The target is a DUF2384 domain-containing protein from Georgenia yuyongxinii, possibly a single domain of it: MTQIEAWLLGEPPLHELVRLLNAHLGTTLVAALSGATVSTLAERWAVVDGLVPSPPEEERLRAAHRIWMQLAAAEGSDVARAWFIGTNPVLDGIAPVMALREGRTKDVQDAATAFTTGTWAD

The starting binder is an antibody Fv: VH: EVQLVESGGGLVQPGGSLRLSCAASGFTISDNYMSWVRQAPGKGLEWVSVINLDGKTKYADSVKGRFTISRHNSKNTLYLQMNSLRAEDTAVYYCARDSRRRPVWGQGTTVTVSS VL: DIVMTQSPSFLSASVGDRVTITCRASQGISWTVAWYQQKPGKAPKLLIYAASFLKSGVPSRFSGSGSGTEFTLTISSLQPEDFATYYCQQNDYYRPLTFGQGTKLEIK

This is the structural model for those sequences.
Amino acid sequence: MTQIEAWLLGEPPLHELVRLLNAHLGTTLVAALSGATVSTLAERWAVVDGLVPSPPEEERLRAAHRIWMQLAAAEGSDVARAWFIGTNPVLDGIAPVMALREGRTKDVQDAATAFTTGTWAD
Amino acid sequence: EVQLVESGGGLVQPGGSLRLSCAASGFTISDNYMSWVRQAPGKGLEWVSVINLDGKTKYADSVKGRFTISRHNSKNTLYLQMNSLRAEDTAVYYCARDSRRRPVWGQGTTVTVSS
Amino acid sequence: DIVMTQSPSFLSASVGDRVTITCRASQGISWTVAWYQQKPGKAPKLLIYAASFLKSGVPSRFSGSGSGTEFTLTISSLQPEDFATYYCQQNDYYRPLTFGQGTKLEIK
């Protein structure tokens, strides 16, 4: 997908998405949530014409970006950052960063939506 | 300026009813978590009821079945209908916007339930 | 529902003292705990949100910490205007909001 096509669909180019995540969460957490074993990969993904994340890493990065945008809009950056690293009762007591790393992207998205709109178990 | 103003408190006999109103300005009620919190004389804060962004409601066990929270979006006003009132419902009732970072509280309205 | 239990319920201290108030959750919660100050006849005022973030305009002598089940509010050097009742509140939105029973702080 070209950079222009991504903008037309409302998603930033992957390197810009990663650069934004790095700025807010730091490269260590961004690499962790993506499933990478080396934290410097998050820096290298953020460079124009840099390394390309694997499809599973890209999926996690794109999910993290959507979740970040939702949380930051609703709660501000400080709370959004704290949410990613704090233990979460609807994620079995682990942090959203770790749940994303485990590939639980739907669970993390649902937890973020519940956090911003209120979860009321039936 | 962001503000919440409660009204409708007063003296009522046990078994009676009252409707509290909370007028909001500076923000939209339907975009927020809105709560009623009460405080009996000399006692702590007690959550009473909440309405979430989706319009779903929850109640403290002590008021469930007797109180109803609602909102009127075009009037930007939150309501608490209180039925079957008891002496232990005597309190100052606060309307609150439940925002983690930017909560807003009204000044409170006093409800006294007494023979 | 989550029960929030504060200790102590009552505290007497002198100006300049370091004061710590503890709030314990009945089971593990997220980190979204708020601390409120309330003076007689007034609505509660937010001091700390999300366990440790200071609300804009609140003096830096106030700080918060904690996670899981135990949370603390600390006043590093007590001032005369800090005479008040303090409440913790759980507000993770996954469960109904609940308040601690309060801690009344008196200045000697």
């Amino acid at each position: 997908m070209t950079q222009i096509e991504a903008w037309l669909l409302g998603e930033p180019p992957l390197h810009e998405l990663v650069r934004l995540l790095n700025a807010h969460l730091g490269t260590t957490l961004v690499a962790a949530l993506s499933g990478a074993t080396v934290s410097t990969l998050a820096e290298r993904w953020a460079v124009v014409d840099g390394l390309v994340p694997s499809p599973p890493e890209e999926e996690r990065l794109r999910a993290a970006h959507r979740i970040w945008m939702q949380l930051a809009a609703a709660e501000g950056s400080d709370v959004a950052r704290a949410w990613f690293i704090g233990t979460n009762p609807v994620l079995d007591g682990i942090a959203p960063v770790m749940a994303l790393r485990e590939g639980r992207t739907k669970d993390v998205q649902d937890a973020a939506t519940a956090f911003t709109t209120g979860t009321w178990a039936d | 300026e962001v503000q919440l103003v409660e009204s409708g408190g007063g003296l009522v006999q046990p078994g009676g009813s009252l409707r509290l109103s909370c007028a909001a300005s500076g923000f939209t009620i339907s975009d927020n978590y809105m709560s009623w919190v009460r405080q009996a004389p000399g006692k702590g804060l007690e959550w009473v009821s909440v309405i979430n962004l989706d319009g779903k409601t929850k109640y403290a066990d002590s008021v469930k079945g007797r109180f109803t929270i609602s909102r009127h979006n075009s009037k930007n006003t939150l309501y608490l209908q209180m039925n079957s009132l008891r002496a232990e419902d005597t309190a100052v009732y606060y309307c609150a916007r439940d925002s983690r970072r930017r909560p807003v509280w009204g000044q409170g309205t006093t409800v006294t339930v007494s023979s | 529902d989550i029960v929030m239990t504060q200790s102590p319920s009552f505290l007497s201290a002198s100006v300049g003292d370091r004061v710590t108030i503890t709030c314990r959750a009945s089971q593990g919660i997220s980190w979204t705990v708020a601390w409120y100050q309330q003076k007689p006849g007034k609505a509660p005022k937010l001091l700390i949100y999300a366990a440790s973030f200071l609300k804009s305009g609140v003096p830096s002598r106030f700080s918060g910490s904690g996670s899981g089940t135990e949370f603390t509010l600390t006043i590093s050097s007590l001032q005369p205007e800090d005479f008040a009742t303090y409440y913790c509140q759980q507000n993770d939105y996954y469960r109904p909001l609940t308040f601690g029973q309060g801690t009344k702080l008196e200045i000697k």

The site spans a helical stretch from Glu75 to Trp83, a loop from Gly86 to Val90, and a helix from Ala111 to Thr117 that runs into a tail bearing Trp120. Numbering is sequential along each chain, with H: and L: marking the antibody's heavy and light chains and target residues left unprefixed. All structures and binding outcomes here are computed, not measured. Each design is built on and compared with the reference, the best design so far.

The first design has leucine in place of H:Tyr33, which lies against Gly118 and Trp120 and hydrogen-bonds to the latter, and phenylalanine in place of L:Tyr93, which grazes Ala114, Phe115 and Gly118. Predicted binding is much stronger, and this becomes the reference. The leucine keeps both packing contacts without the hydrogen bond, while the phenylalanine settles against Phe115. Shedding hydroxyls may suit these nonpolar surfaces, though the credit cannot be divided.

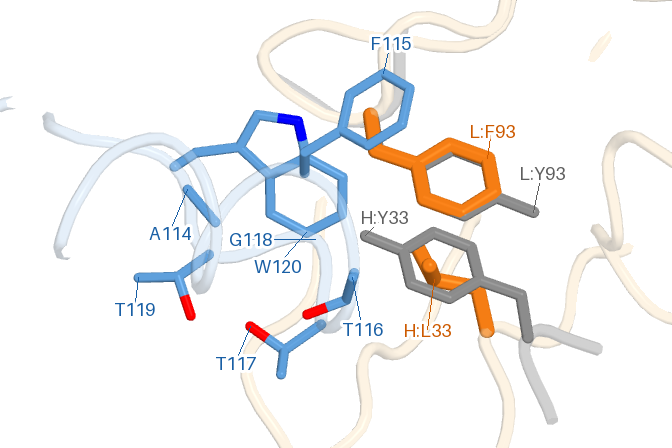
H:Leu33 and L:Phe93 near Phe115, Gly118 and Trp120, with old side chains gray, new ones orange and target residues blue. Each close-up shows one of several predicted models, with close polar atoms joined by dashes; the text goes by what most predictions agree on, which may be fewer bonds.

Next come valine in place of H:Asn52 and glycine in place of H:Leu53, both in CDR-H2. The asparagine hydrogen-bonds to the Gly118 backbone and touches Trp120; the leucine rests on Thr117. Predicted binding is weaker. Valine retains only packing on Gly118, and glycine hardly reaches Thr117, so either loss could be responsible.

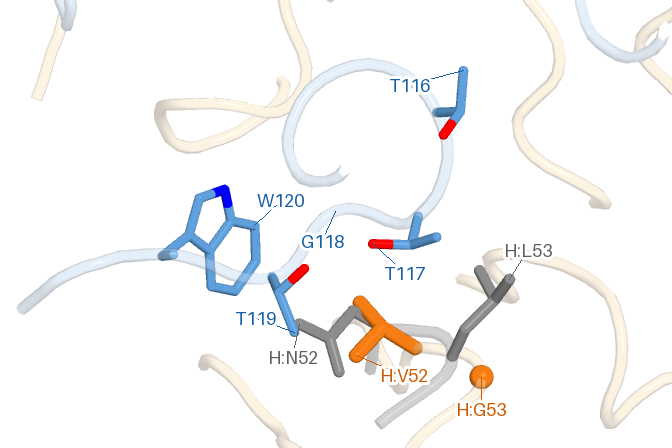
H:Val52 and H:Gly53 beside Thr117, Gly118 and Trp120.

Another design puts tyrosine back in place of H:Leu33 and arginine in place of H:Asn52, two residues that contact Gly118 and Trp120. The model predicts much weaker binding. Tyrosine packs on both, and arginine hydrogen-bonds to both backbones but stops packing on Trp120. Two bulky side chains may fit poorly here despite those bonds.

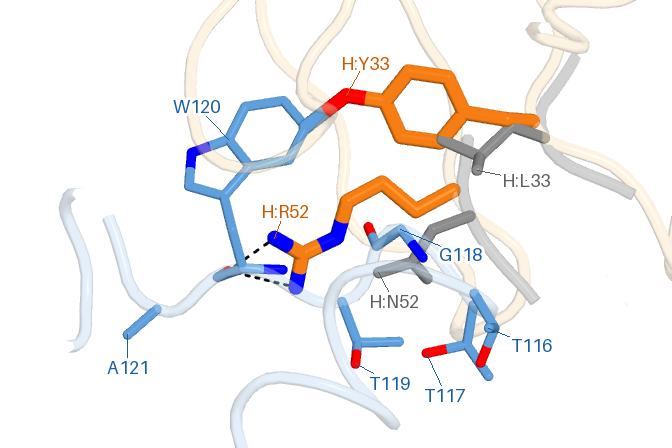
H:Tyr33 and H:Arg52 near Gly118 and Trp120.

In CDR-H3, tyrosine goes in place of H:Arg100, which forms a salt bridge with Glu75, packs on Phe115 and hydrogen-bonds to its backbone. Predicted binding is stronger, and the tyrosine is carried forward. It lies against Glu75, Val79 and Phe115, while its backbone, that of H:Arg101, and H:Ser99 gain hydrogen bonds to Glu75. The ring probably covers this largely nonpolar patch better, with the new bonds offsetting the lost charge pair.

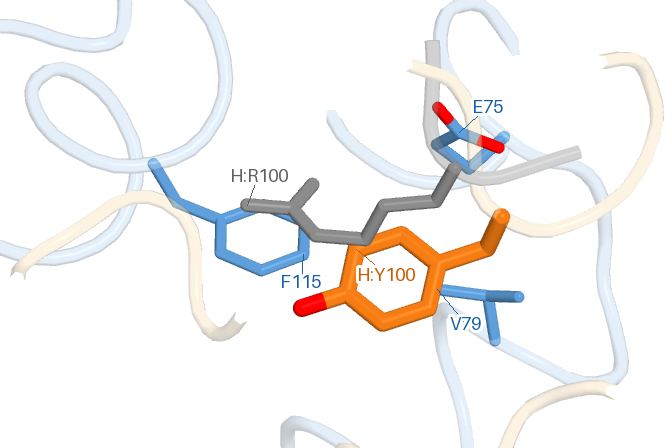
H:Tyr100 among Glu75, Val79 and Phe115.

Proline is then tried in place of H:Leu33, which now only brushes Thr117 and Gly118. Predicted binding is essentially unchanged, so leucine stays. Proline packs on Gly118, while the hydrogen bonds from H:Asn52 to Gly118 and from L:Tyr94 to Asn88 disappear. The position seems to tolerate either nonpolar residue.

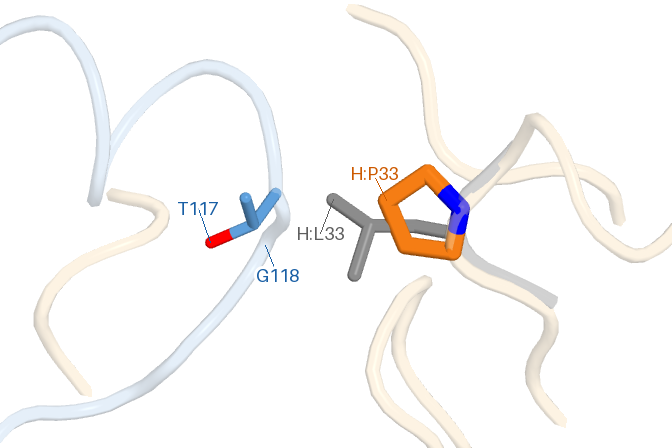
H:Pro33 beside Thr117 and Gly118.

The next design has isoleucine in place of H:Leu53 and leucine in place of H:Asp54. Both old residues touch Thr117, and H:Leu53 also makes a backbone-to-backbone hydrogen bond with it. Binding is predicted to be stronger, making this the new reference. Those contacts persist, and H:Asn52 gains a hydrogen bond to Thr119. Nonpolar cover may suit the methyl group of Thr117 better than a carboxylate does, but neither substitution is tested alone.

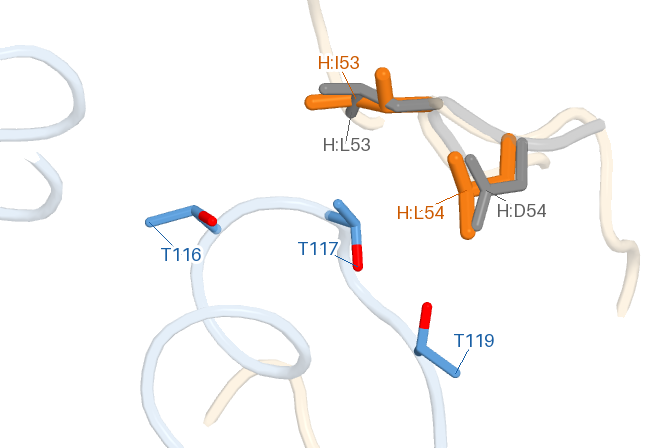
H:Ile53 and H:Leu54 near Thr117 and Thr119.

On the light chain, aspartate goes in place of L:Ser30 and isoleucine in place of L:Tyr94. The serine touches Gly86 and hydrogen-bonds to the Thr87 backbone. The tyrosine packs against Asn88, Pro89, Val90, Ala111, Ala114 and Phe115, and hydrogen-bonds to Trp83, Asn88 and the Ala111 backbone. The pair gives much weaker predicted binding. Aspartate keeps the serine's contacts and adds a bond to Thr87, whereas isoleucine reaches only Pro89 and Val90, making the missing tyrosine the likelier cause.

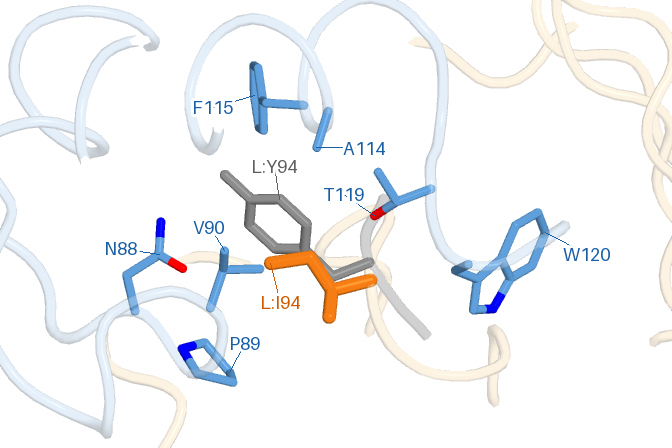
L:Ile94 with Asn88, Pro89, Val90 and Phe115.

Arginine in place of L:Asp92 alters a CDR-L3 residue that scarcely meets Pro89 and Phe115. Predicted binding is far weaker. The arginine finds no stable partner, the antibody shifts on the target, and the hydrogen bonds from L:Tyr94 to Trp83 and Asn88 and from H:Asn52 to Thr119 are lost. The aspartate may help shape its loop.

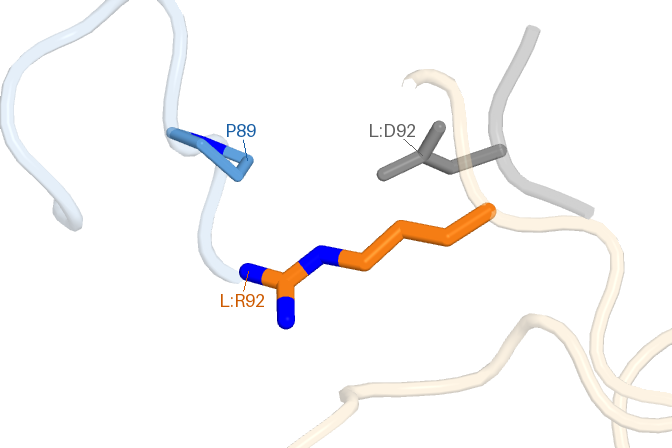
L:Arg92 near Pro89.

A further design pairs glutamate in place of H:Asp98, which just skims Glu75, with asparagine in place of the extensively engaged L:Tyr94. The prediction is for weaker binding. Glutamate makes no lasting contact, and the bond from H:Asn52 to Thr119 goes. Asparagine hydrogen-bonds to the backbones of Ala114 and Thr119 but packs only on Val90, probably too little to replace the ring.

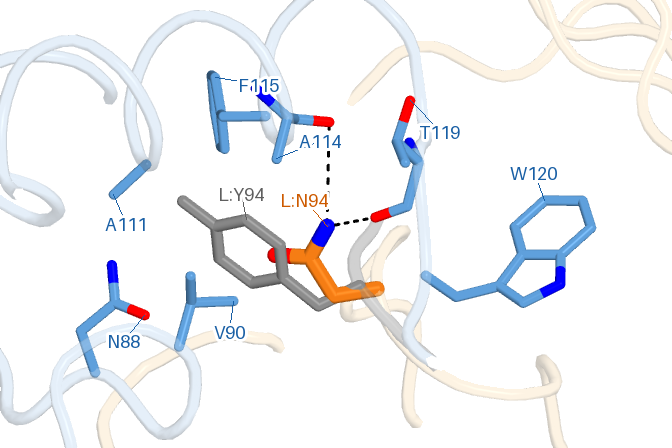
L:Asn94 near Val90, Ala114 and Thr119.

Threonine in place of H:Leu33, which rests on Gly118, comes with phenylalanine in place of H:Ile53, which contacts Thr117. Predicted binding becomes much weaker. Threonine makes only glancing contact, while phenylalanine keeps both the packing and the backbone bond. These modest changes do not explain so large a drop.

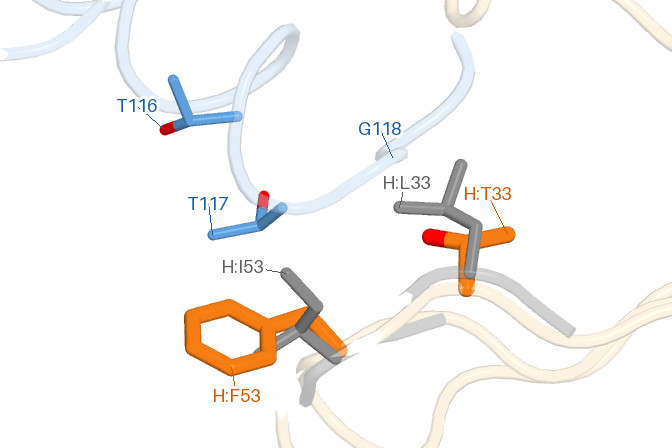
H:Thr33 and H:Phe53 beside Thr117 and Gly118.

Back in CDR-L3, tyrosine goes in place of L:Phe93, which lies on Phe115, and aspartate in place of L:Tyr94, with its contacts between Trp83 and Phe115. Much weaker binding is predicted, and the model finds no reliable arrangement of the complex. A carboxylate is plausibly a poor fit for the mostly nonpolar pocket, though the restored hydroxyl at L:93 may contribute.

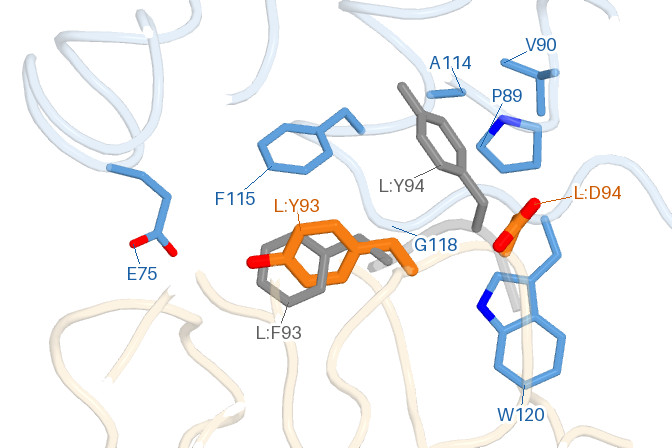
L:Tyr93 and L:Asp94 overlaid on the reference pose, near Pro89, Val90 and Phe115.

Another pairing is leucine in place of L:Ser30, the partner of Gly86 and Thr87, and histidine in place of L:Arg95, which leans on Pro89. Predicted binding is again far weaker. Packing on Gly86 and Pro89 survives, but leucine cannot make the hydrogen bond to the Thr87 backbone. That loss may matter, although the histidine cannot be ruled out.

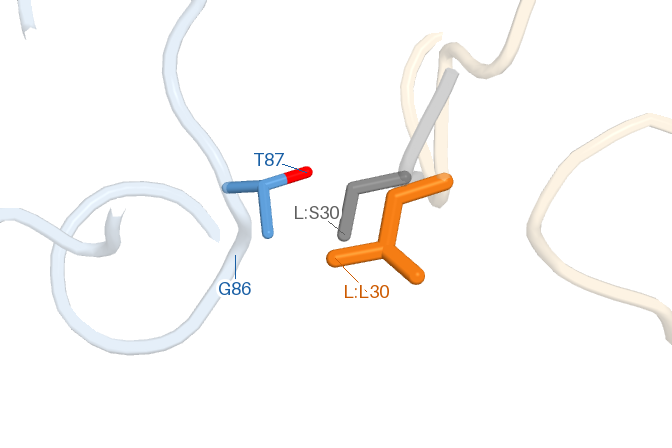
L:Leu30 beside Gly86 and Thr87.

Leucine in place of H:Asn52 changes a residue that now hydrogen-bonds to both the Gly118 backbone and Thr119. This alone makes predicted binding much weaker and leaves the modelled placement uncertain. Leucine is similar in size but has no polar group. Together with the valine and arginine designs, this suggests a need for a compact hydrogen-bonding side chain.

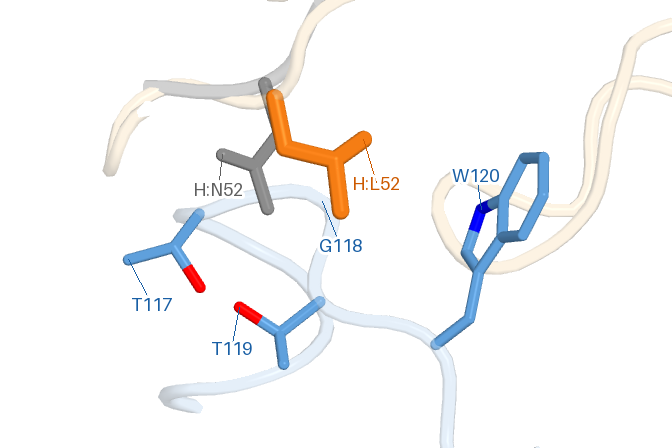
H:Leu52 overlaid on the reference pose, near Gly118, Thr119 and Trp120.

Tyrosine is tried in place of H:Ser99, which hydrogen-bonds to Glu75. Predicted binding comes out far weaker. The ring packs on Glu75 without that bond, and H:Asn52 loses its bond to Thr119. A small hydroxyl side chain seems better placed to satisfy the carboxylate.

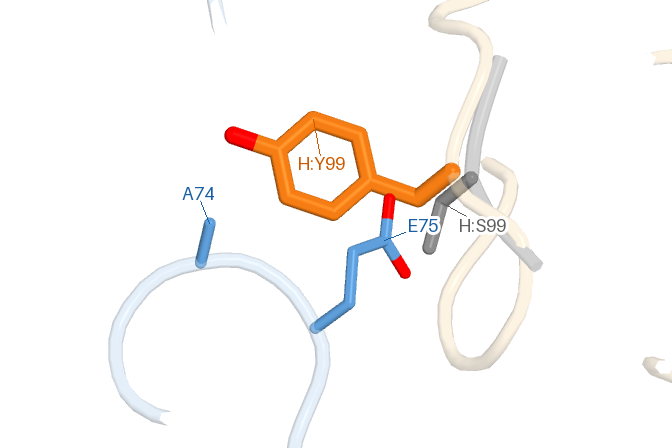
H:Tyr99 beside Ala74 and Glu75.

The best design overall carries H:Leu33, H:Ile53, H:Leu54, H:Tyr100 and L:Phe93. Its interface is modelled with confidence, and its predicted binding is much stronger than that of the starting antibody: VH: EVQLVESGGGLVQPGGSLRLSCAASGFTISDNLMSWVRQAPGKGLEWVSVINILGKTKYADSVKGRFTISRHNSKNTLYLQMNSLRAEDTAVYYCARDSYRRPVWGQGTTVTVSS VL: DIVMTQSPSFLSASVGDRVTITCRASQGISWTVAWYQQKPGKAPKLLIYAASFLKSGVPSRFSGSGSGTEFTLTISSLQPEDFATYYCQQNDFYRPLTFGQGTKLEIK

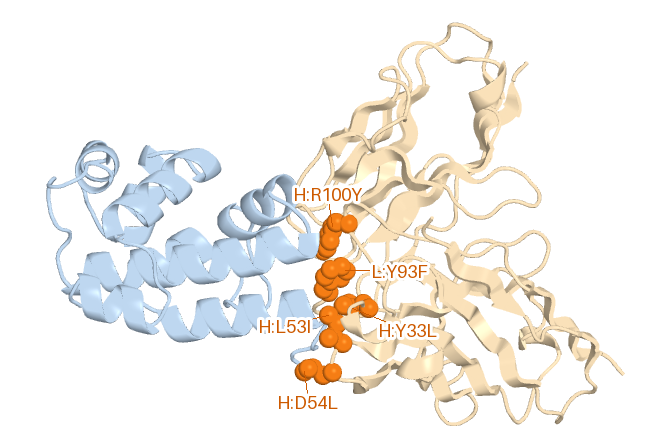
The whole final complex, with the target pale blue, the binder pale orange and side chains that differ from the start as orange spheres.

For this target, the predictions favor aromatic cover around Val79 and Phe115, from H:Tyr100, L:Phe93 and the untested L:Trp31, with L:Tyr94 supplying both packing and hydrogen bonds between Trp83, Asn88 and Ala111. They favor medium-sized nonpolar residues at H:33, H:53 and H:54, facing Thr117 and Gly118. Small polar side chains fare best at H:Asn52, against Gly118 and Thr119, at H:Ser99, against Glu75, and perhaps at L:Ser30, against Thr87. The predictions argue against trading those hydrogen bonds for bulk, shrinking L:Tyr94, or putting arginine in place of L:Asp92, little as that residue touches the target.